The target is the archaeal large ribosomal subunit protein eL30.

Target sequence: MNREDIRKELKKILNTGKVYYGVKQARKAIDRGEAKLIIVADNCPEKEEVQNWNIPKIMFDGDGIELGALCGKPFNVSVLTIVDEGEGRLLRMVK

Starting nanobody, numbered sequentially along the chain: QVQLVESGGGSVQAGGSLRLSCAASGSTSNILTMGWFRQAPGKEREGVAALIISLGRKYYANSVKGRFTVSLDNAKNTVYLQMNSLKPEDTALYYCAASLFYLFRGLRPREYNYWGQGTQVTVSA

Computed backbone of the complex, before any changes:
Amino acid sequence: MNREDIRKELKKILNTGKVYYGVKQARKAIDRGEAKLIIVADNCPEKEEVQNWNIPKIMFDGDGIELGALCGKPFNVSVLTIVDEGEGRLLRMVK
Amino acid sequence: QVQLVESGGGSVQAGGSLRLSCAASGSTSNILTMGWFRQAPGKEREGVAALIISLGRKYYANSVKGRFTVSLDNAKNTVYLQMNSLKPEDTALYYCAASLFYLFRGLRPREYNYWGQGTQVTVSA
């Protein structure tokens, strides 16, 4: 699995699924049992906390600015919570 | 947390072999990726090999492909780096690293949270 494959699957999830942005929303989604997969930027300040969450976790191969840009956001996105992959298959690709 | 201790470093002549070990202790059940890195004097730390434990996938830097092999002994929580056909260019301080994330290649230092102290490998011409 390469950088292009991960980005392609993320775009499918963003277009056809459901996600939350930010560490606060991730905590809430985990508490509600909604979180299926966590994507974390490689410069995420909360990496120590995130690494201990009991949810599948992938480190994105870029920083929060790059992840934000992929999500169509003009701001840094350090944590992306996937609630519904839609047509994406990212979790299966990392199993 | 996780503690990592490397061993097996030393001096060999070019063409020789060494096997590095990295023993992991502490909260090891949550480790998803192990990596080997190296740093020569005056150079940046670079990825050498990585093992995505759950998938059994292994990745190598181009400069070591075919010569180095990463492997895991689950019973001992120990990752090995078998280094064959060593070259003077392989001389460096070698580090073991661990990540609690799924990594798709695992060769970038910023992807890792836990690091060992390093073990010196010196390859003479």
């Amino acid at each position: 699995m390469n950088r292009e494959d991960i980005r392609k699957e993320l775009k499918k999830i963003l277009n056809t699924g459901k996600v939350y942005y930010g560490v606060k929303q991730a905590r809430k989604a985990i508490d509600r049992g909604e979180a299926k997969l966590i994507i974390v930027a490689d410069n995420c300040p909360e990496k120590e906390e995130v690494q201990n969450w009991n949810i599948p976790k992938i480190m994105f191969d870029g920083d929060g600015i790059e992840l934000g840009a992929l999500c169509g956001k003009p701001f840094n996105v350090s944590v992306l919570t996937i609630v519904d992959e839609g047509e994406g298959r990212l979790l299966r690709m990392v199993k | 947390q996780v503690q990592l201790v490397e061993s097996g470093g030393g001096s060999v002549q070019a063409g020789g072999s060494l096997r590095l070990s990295c023993a992991a202790s502490g909260s090891t059940s949550n480790i998803l990726t192990m990596g080997w890195f190296r740093q020569a004097p005056g150079k940046e730390r670079e990825g050498v090999a990585a093992l995505i434990i759950s998938l059994g996938r292994k990745y190598y830097a181009n400069s070591v492909k075919g010569r180095f092999t990463v492997s895991l002994d689950n019973a001992k929580n120990t990752v090995y780096l078998q280094m064959n056909s060593l070259k003077p260019e392989d001389t460096a301080l070698y580090y073991c690293a661990a990540s609690l994330f799924y990594l798709f290649r695992g060769l970038r230092p910023r992807e890792y949270n836990y690091w060992g102290q390093g073990t010196q490998v010196t390859v003479s011409a």

All structures and binding changes described here are a computational model's predictions, not observations.

## Mutant 1: R108W+R110L

Both CDR3 arginines form salt bridges with target Asp42, and Arg110 also hydrogen-bonds to the backbone of target Lys47. Against this target, the pair is predicted to be unfavorable. The model cannot place the mutant reliably. Losing two positive charges beside an acidic patch is a plausible cause, though neither mutation is isolated.

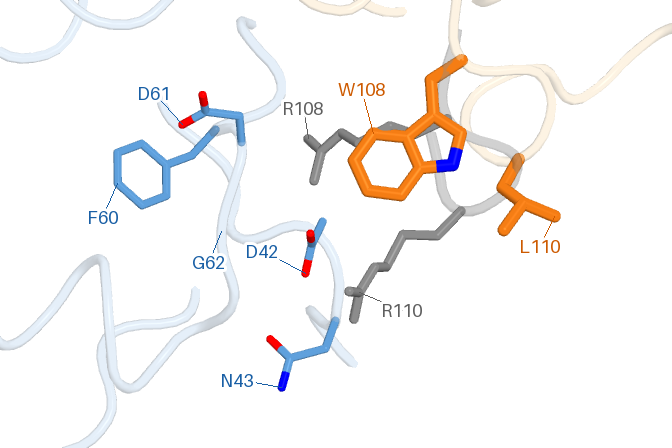
R108W+R110L near target Asp42 and Asp61, with old side chains gray, new ones orange and target residues blue. Each close-up shows one of several predicted models, with close polar atoms joined by dashes; only those that persist from model to model count as bonds in the text.

## Mutant 2: S54Y

Ser54 in CDR2 has no lasting contact with the target. By the model's reckoning, S54Y binds more weakly than the working design. No dependable pose emerges; the ring may be too bulky here, but the contacts do not say.

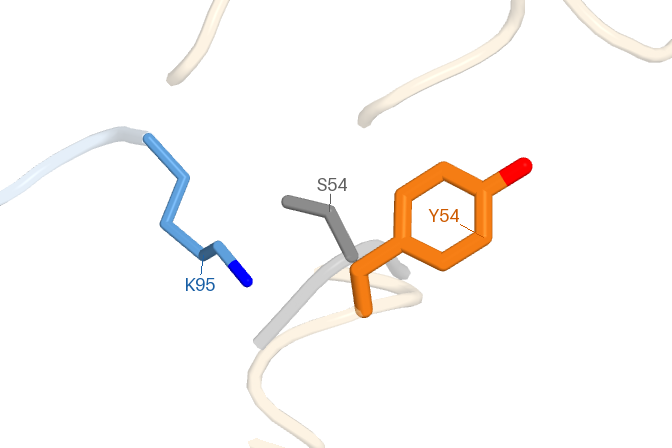
S54Y with target Lys95.

## Mutant 3: N113P

Asn113 in CDR3 rests against target Gln51. The predicted binding outlook for N113P is negative. Proline keeps that contact, so the cost may lie in a constrained backbone or the loss of a polar side chain.

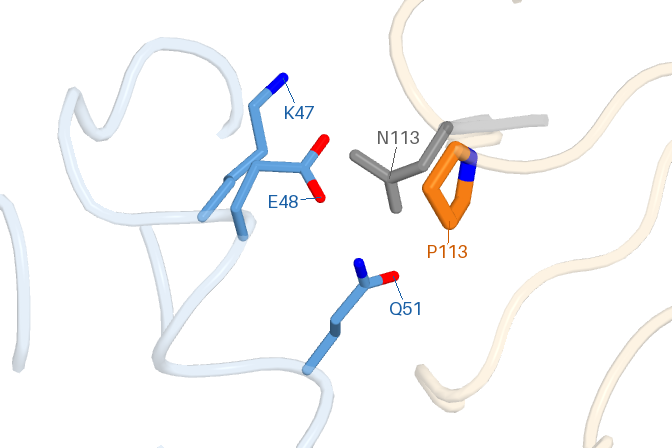
N113P with target Lys47, Glu48 and Gln51.

## Mutant 4: E111D

Glu111 in CDR3 lies against target Met59. The model rates E111D favorable, and it becomes the working design. Aspartate still touches Met59, despite sitting near the like charge of target Asp42. Binder Ser54, Phe104 and Arg105 gain contacts with target Val94, Met1 and Asp61, respectively, while binder Arg110 and Asn113 lose some. The shorter side chain may let the loops settle differently.

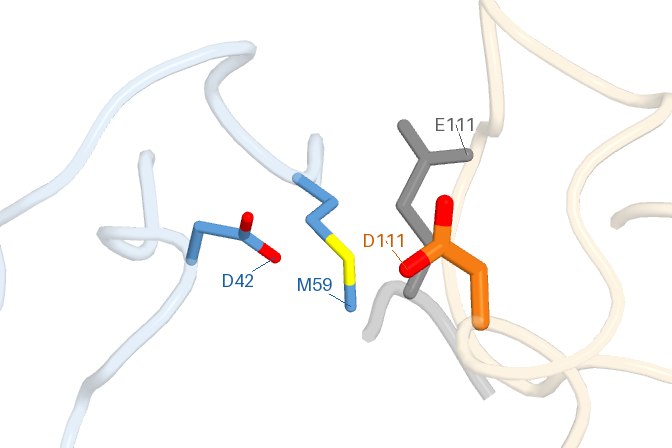
E111D with target Asp42 and Met59.

## Mutant 5: S99T

Ser99 in CDR3 makes no consistent target contact. The S99T mutant is computed to bind far more weakly than the working design. Threonine makes none either, but the pose moves, and hydrogen bonds from binder Tyr102 to target Val94 and binder Asn113 to target Gln51 disappear. The added methyl probably disturbs the loop's shape.

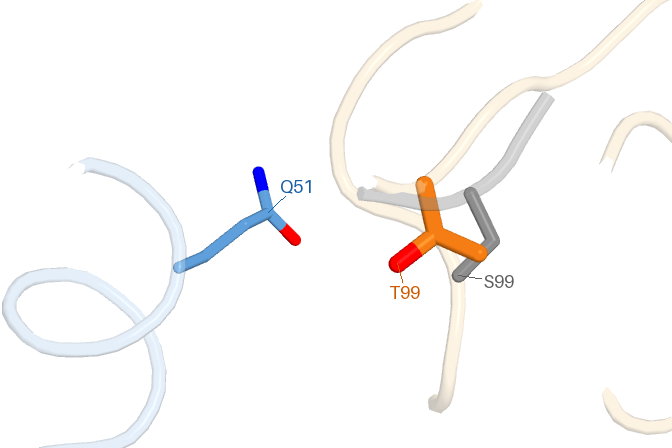
S99T with target Gln51.

## Mutant 6: Y59I+F104L

Tyr59 in CDR2 grazes target Met1, while Phe104 in CDR3 packs against target Met1, Ile6 and Ile58. The modelled outlook for binding is negative. Ile59 loses touch with the target, and Leu104 contacts target Ile6 and Asp61 but no longer Met1 or Ile58. Thinner hydrophobic coverage may be responsible, though either mutation could contribute.

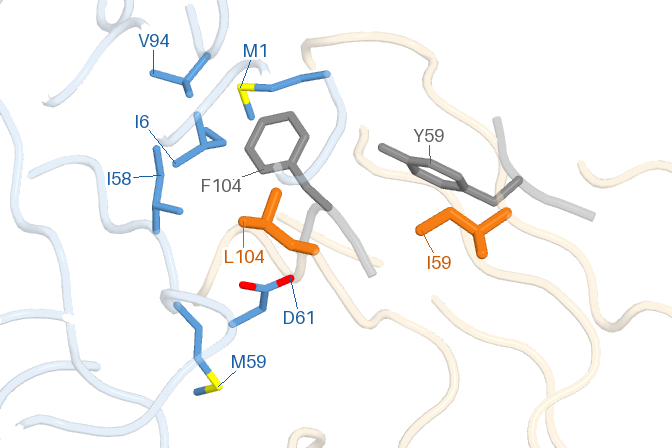
Y59I+F104L with target Met1, Ile6, Ile58 and Asp61.

## Mutant 7: F101D

Phe101 in CDR3 nestles among target Val40, Lys47, Gln51, Lys57 and Met59. The prediction for F101D is strongly unfavorable, with no reliable pose. A small, charged side chain presumably cannot replace a ring packed against nonpolar groups, even with lysines nearby.

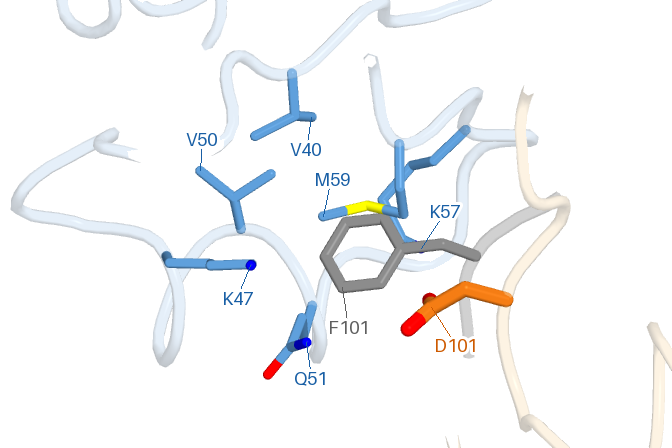
F101D with target Val40, Lys47, Gln51, Lys57 and Met59.

## Mutant 8: L103I

Leu103 in CDR3 packs against target Met59. In the model, L103I is a weaker binder than the working design. Isoleucine only brushes Met59, and binder Ser54 loses its hydrogen bond to the backbone of target Val94. Branching nearer the backbone seems to fit less well at equal size.

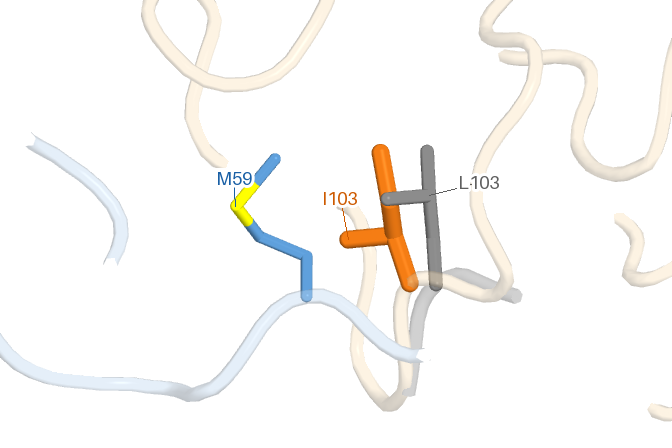
L103I with target Met59.

## Mutant 9: F101L+F104Y

Binder Phe101 occupies the site around target Val40 and Met59, and binder Phe104 covers target Met1, Ile6 and Ile58. The predicted outlook is sharply negative. The model finds no convincing placement. Leucine may underfill the first site, or tyrosine's hydroxyl may suit the second poorly; the effects cannot be separated.

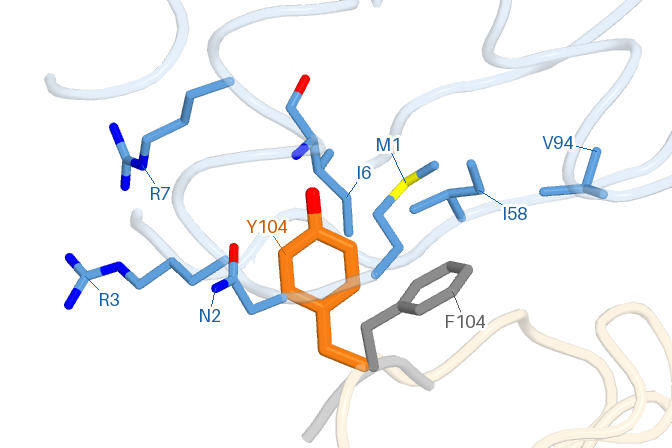
F104Y, laid onto the earlier design's pose, with target Met1, Ile6 and Ile58.

## Mutant 10: L100N

Leu100 in CDR3 leans on target Gln51. L100N is predicted to be favorable and joins the working design. Asparagine keeps the same contact, so the contacts do not explain the gain, though an amide may suit this polar neighbor better.

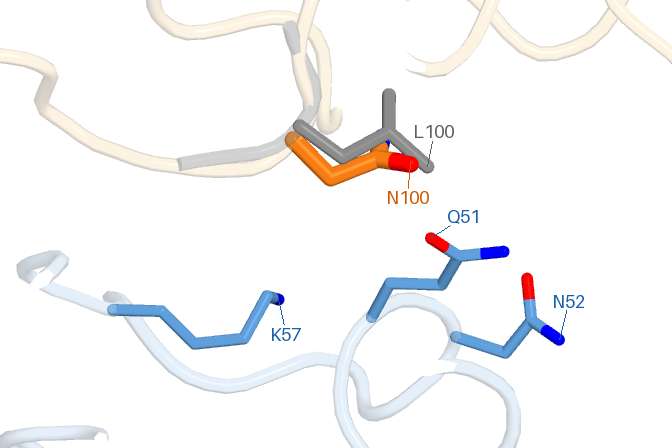
L100N with target Gln51, Asn52 and Lys57.

## Mutant 11: F101Y

Binder Phe101 still contacts target Val40, Lys47, Gln51, Lys57 and Met59. By the model's estimate, F101Y binds less well than the working design. Tyrosine retains all these contacts and adds a hydrogen bond to the Lys47 backbone. That bond may not repay the cost of burying a hydroxyl.

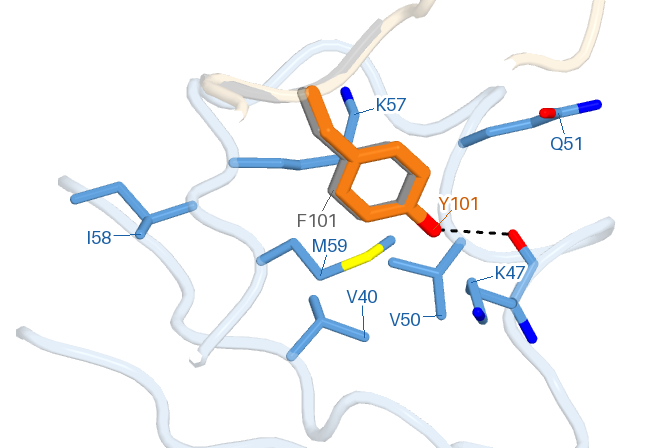
F101Y with target Val40, Lys47, Gln51, Lys57 and Met59.

## Mutant 12: L103K+N113V

Binder Leu103 touches target Met59, and binder Asn113 now both packs against and hydrogen-bonds to target Gln51. The computed binding outlook is very poor. No trustworthy pose is found. Lysine brings charge to a nonpolar contact and valine lacks a hydrogen-bonding side chain, so either could matter.

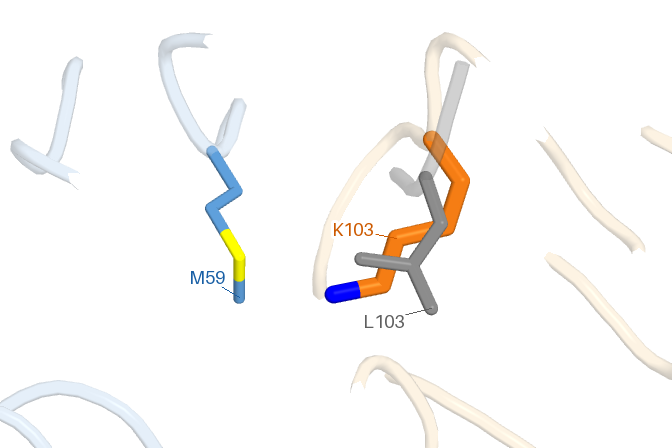
L103K with target Met59.

## Mutant 13: L103T

This mutation alone replaces the binder leucine lying against target Met59. The model finds L103T highly unfavorable and cannot settle on a pose. Threonine branches early like isoleucine, but is also smaller and polar, which may explain the larger loss.

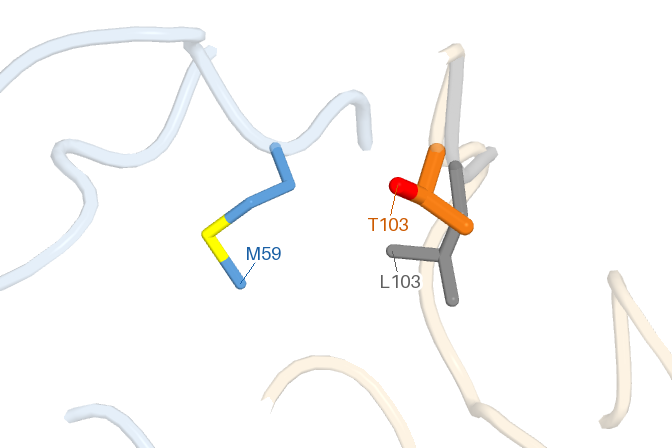
L103T with target Met59.

## Mutant 14: L32A+R57I

Leu32 in CDR1 skims target Pro56 and Lys57. Arg57 in CDR2 packs against target Met1 and hydrogen-bonds to its backbone. The mutant is predicted to bind far more strongly than the working design, and both mutations are kept.

Ala32 has no persistent target contact, and Ile57 just reaches Met1. The new contacts lie elsewhere: binder Leu55 packs against target Met93, and binder Asn100 hydrogen-bonds to the backbone of target Gln51. Trimming peripheral side chains may allow closer seating, but neither mutation can be credited alone.

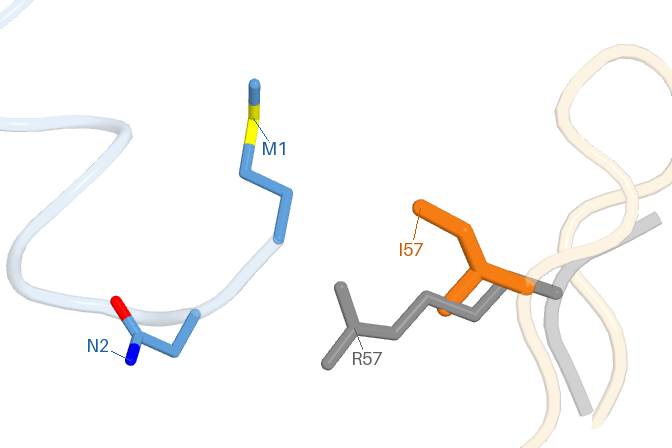
R57I with target Met1 and Asn2.

## Mutant 15: L55D+Y102R

Leu55 in CDR2 covers target Met93 and Val94. Tyr102 in CDR3 packs against target Pro56, Lys57, Ile58 and Val94, pairs backbones with Lys57 and Met59, and hydrogen-bonds to the Val94 backbone. The modelled outlook is negative.

Asp55 disengages. Arg102 keeps the backbone pairing and the Ile58 and Val94 packing but loses the rest, and binder Arg105 loses its salt bridge to target Asp42. Both mutations bring charge to largely nonpolar surface, a likely shared cost.

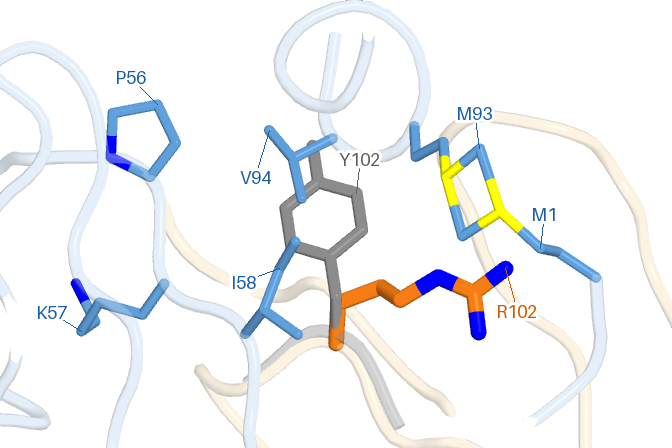
Y102R with target Pro56, Lys57, Ile58 and Val94.

## Mutant 16: R110H

Binder Arg110 forms a salt bridge with target Asp42 but sits near the like charge of target Lys47. R110H is predicted to have essentially no effect and is not kept. Histidine makes no stable contact, so losing the attraction and the repulsion may roughly cancel out.

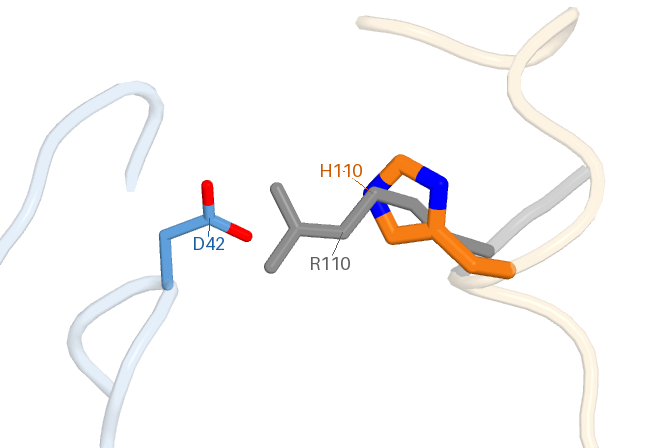
R110H with target Asp42.

## The final design and the target's preferences

The best design carries L32A+R57I+L100N+E111D. It is predicted to bind far better than the starting nanobody, with a confidently modelled interface.

Final sequence: QVQLVESGGGSVQAGGSLRLSCAASGSTSNIATMGWFRQAPGKEREGVAALIISLGIKYYANSVKGRFTVSLDNAKNTVYLQMNSLKPEDTALYYCAASNFYLFRGLRPRDYNYWGQGTQVTVSA

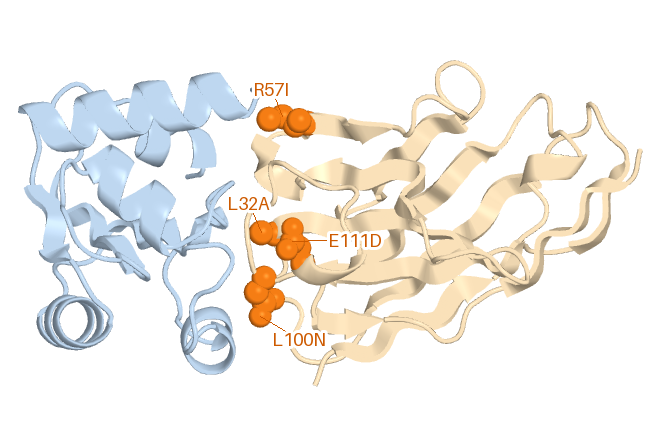
The final complex, with the target pale blue, the binder pale orange and side chains that differ from the start as orange spheres.

The predictions favor a CDR3 that pairs its backbone, at position 102, with the target strand from Lys57 to Met59 and surrounds it with hydrophobic side chains. Binder position 101 prefers phenylalanine, even over tyrosine, and 103 prefers leucine against target Met59. Tyr102, Phe104 and Leu55 cover the nonpolar surface around target Ile6, Ile58, Met93 and Val94, although they were changed only in double mutants.

At the edges, the model favors asparagine at binder positions 100 and 113 beside target Gln51, and aspartate over glutamate at 111. Binder Arg105 and Arg108 complement the acidic patch of target Asp42 and Asp61, while Arg110 appears replaceable by histidine. Smaller side chains at binder positions 32 and 57 are favored together.

The predictions argue against charged or polar groups in the hydrophobic center, early branching at binder position 103, proline at 113, and replacing both arginines at 108 and 110 with hydrophobic residues. They also favor leaving binder Ser54 and Ser99 small, however little those residues touch the target.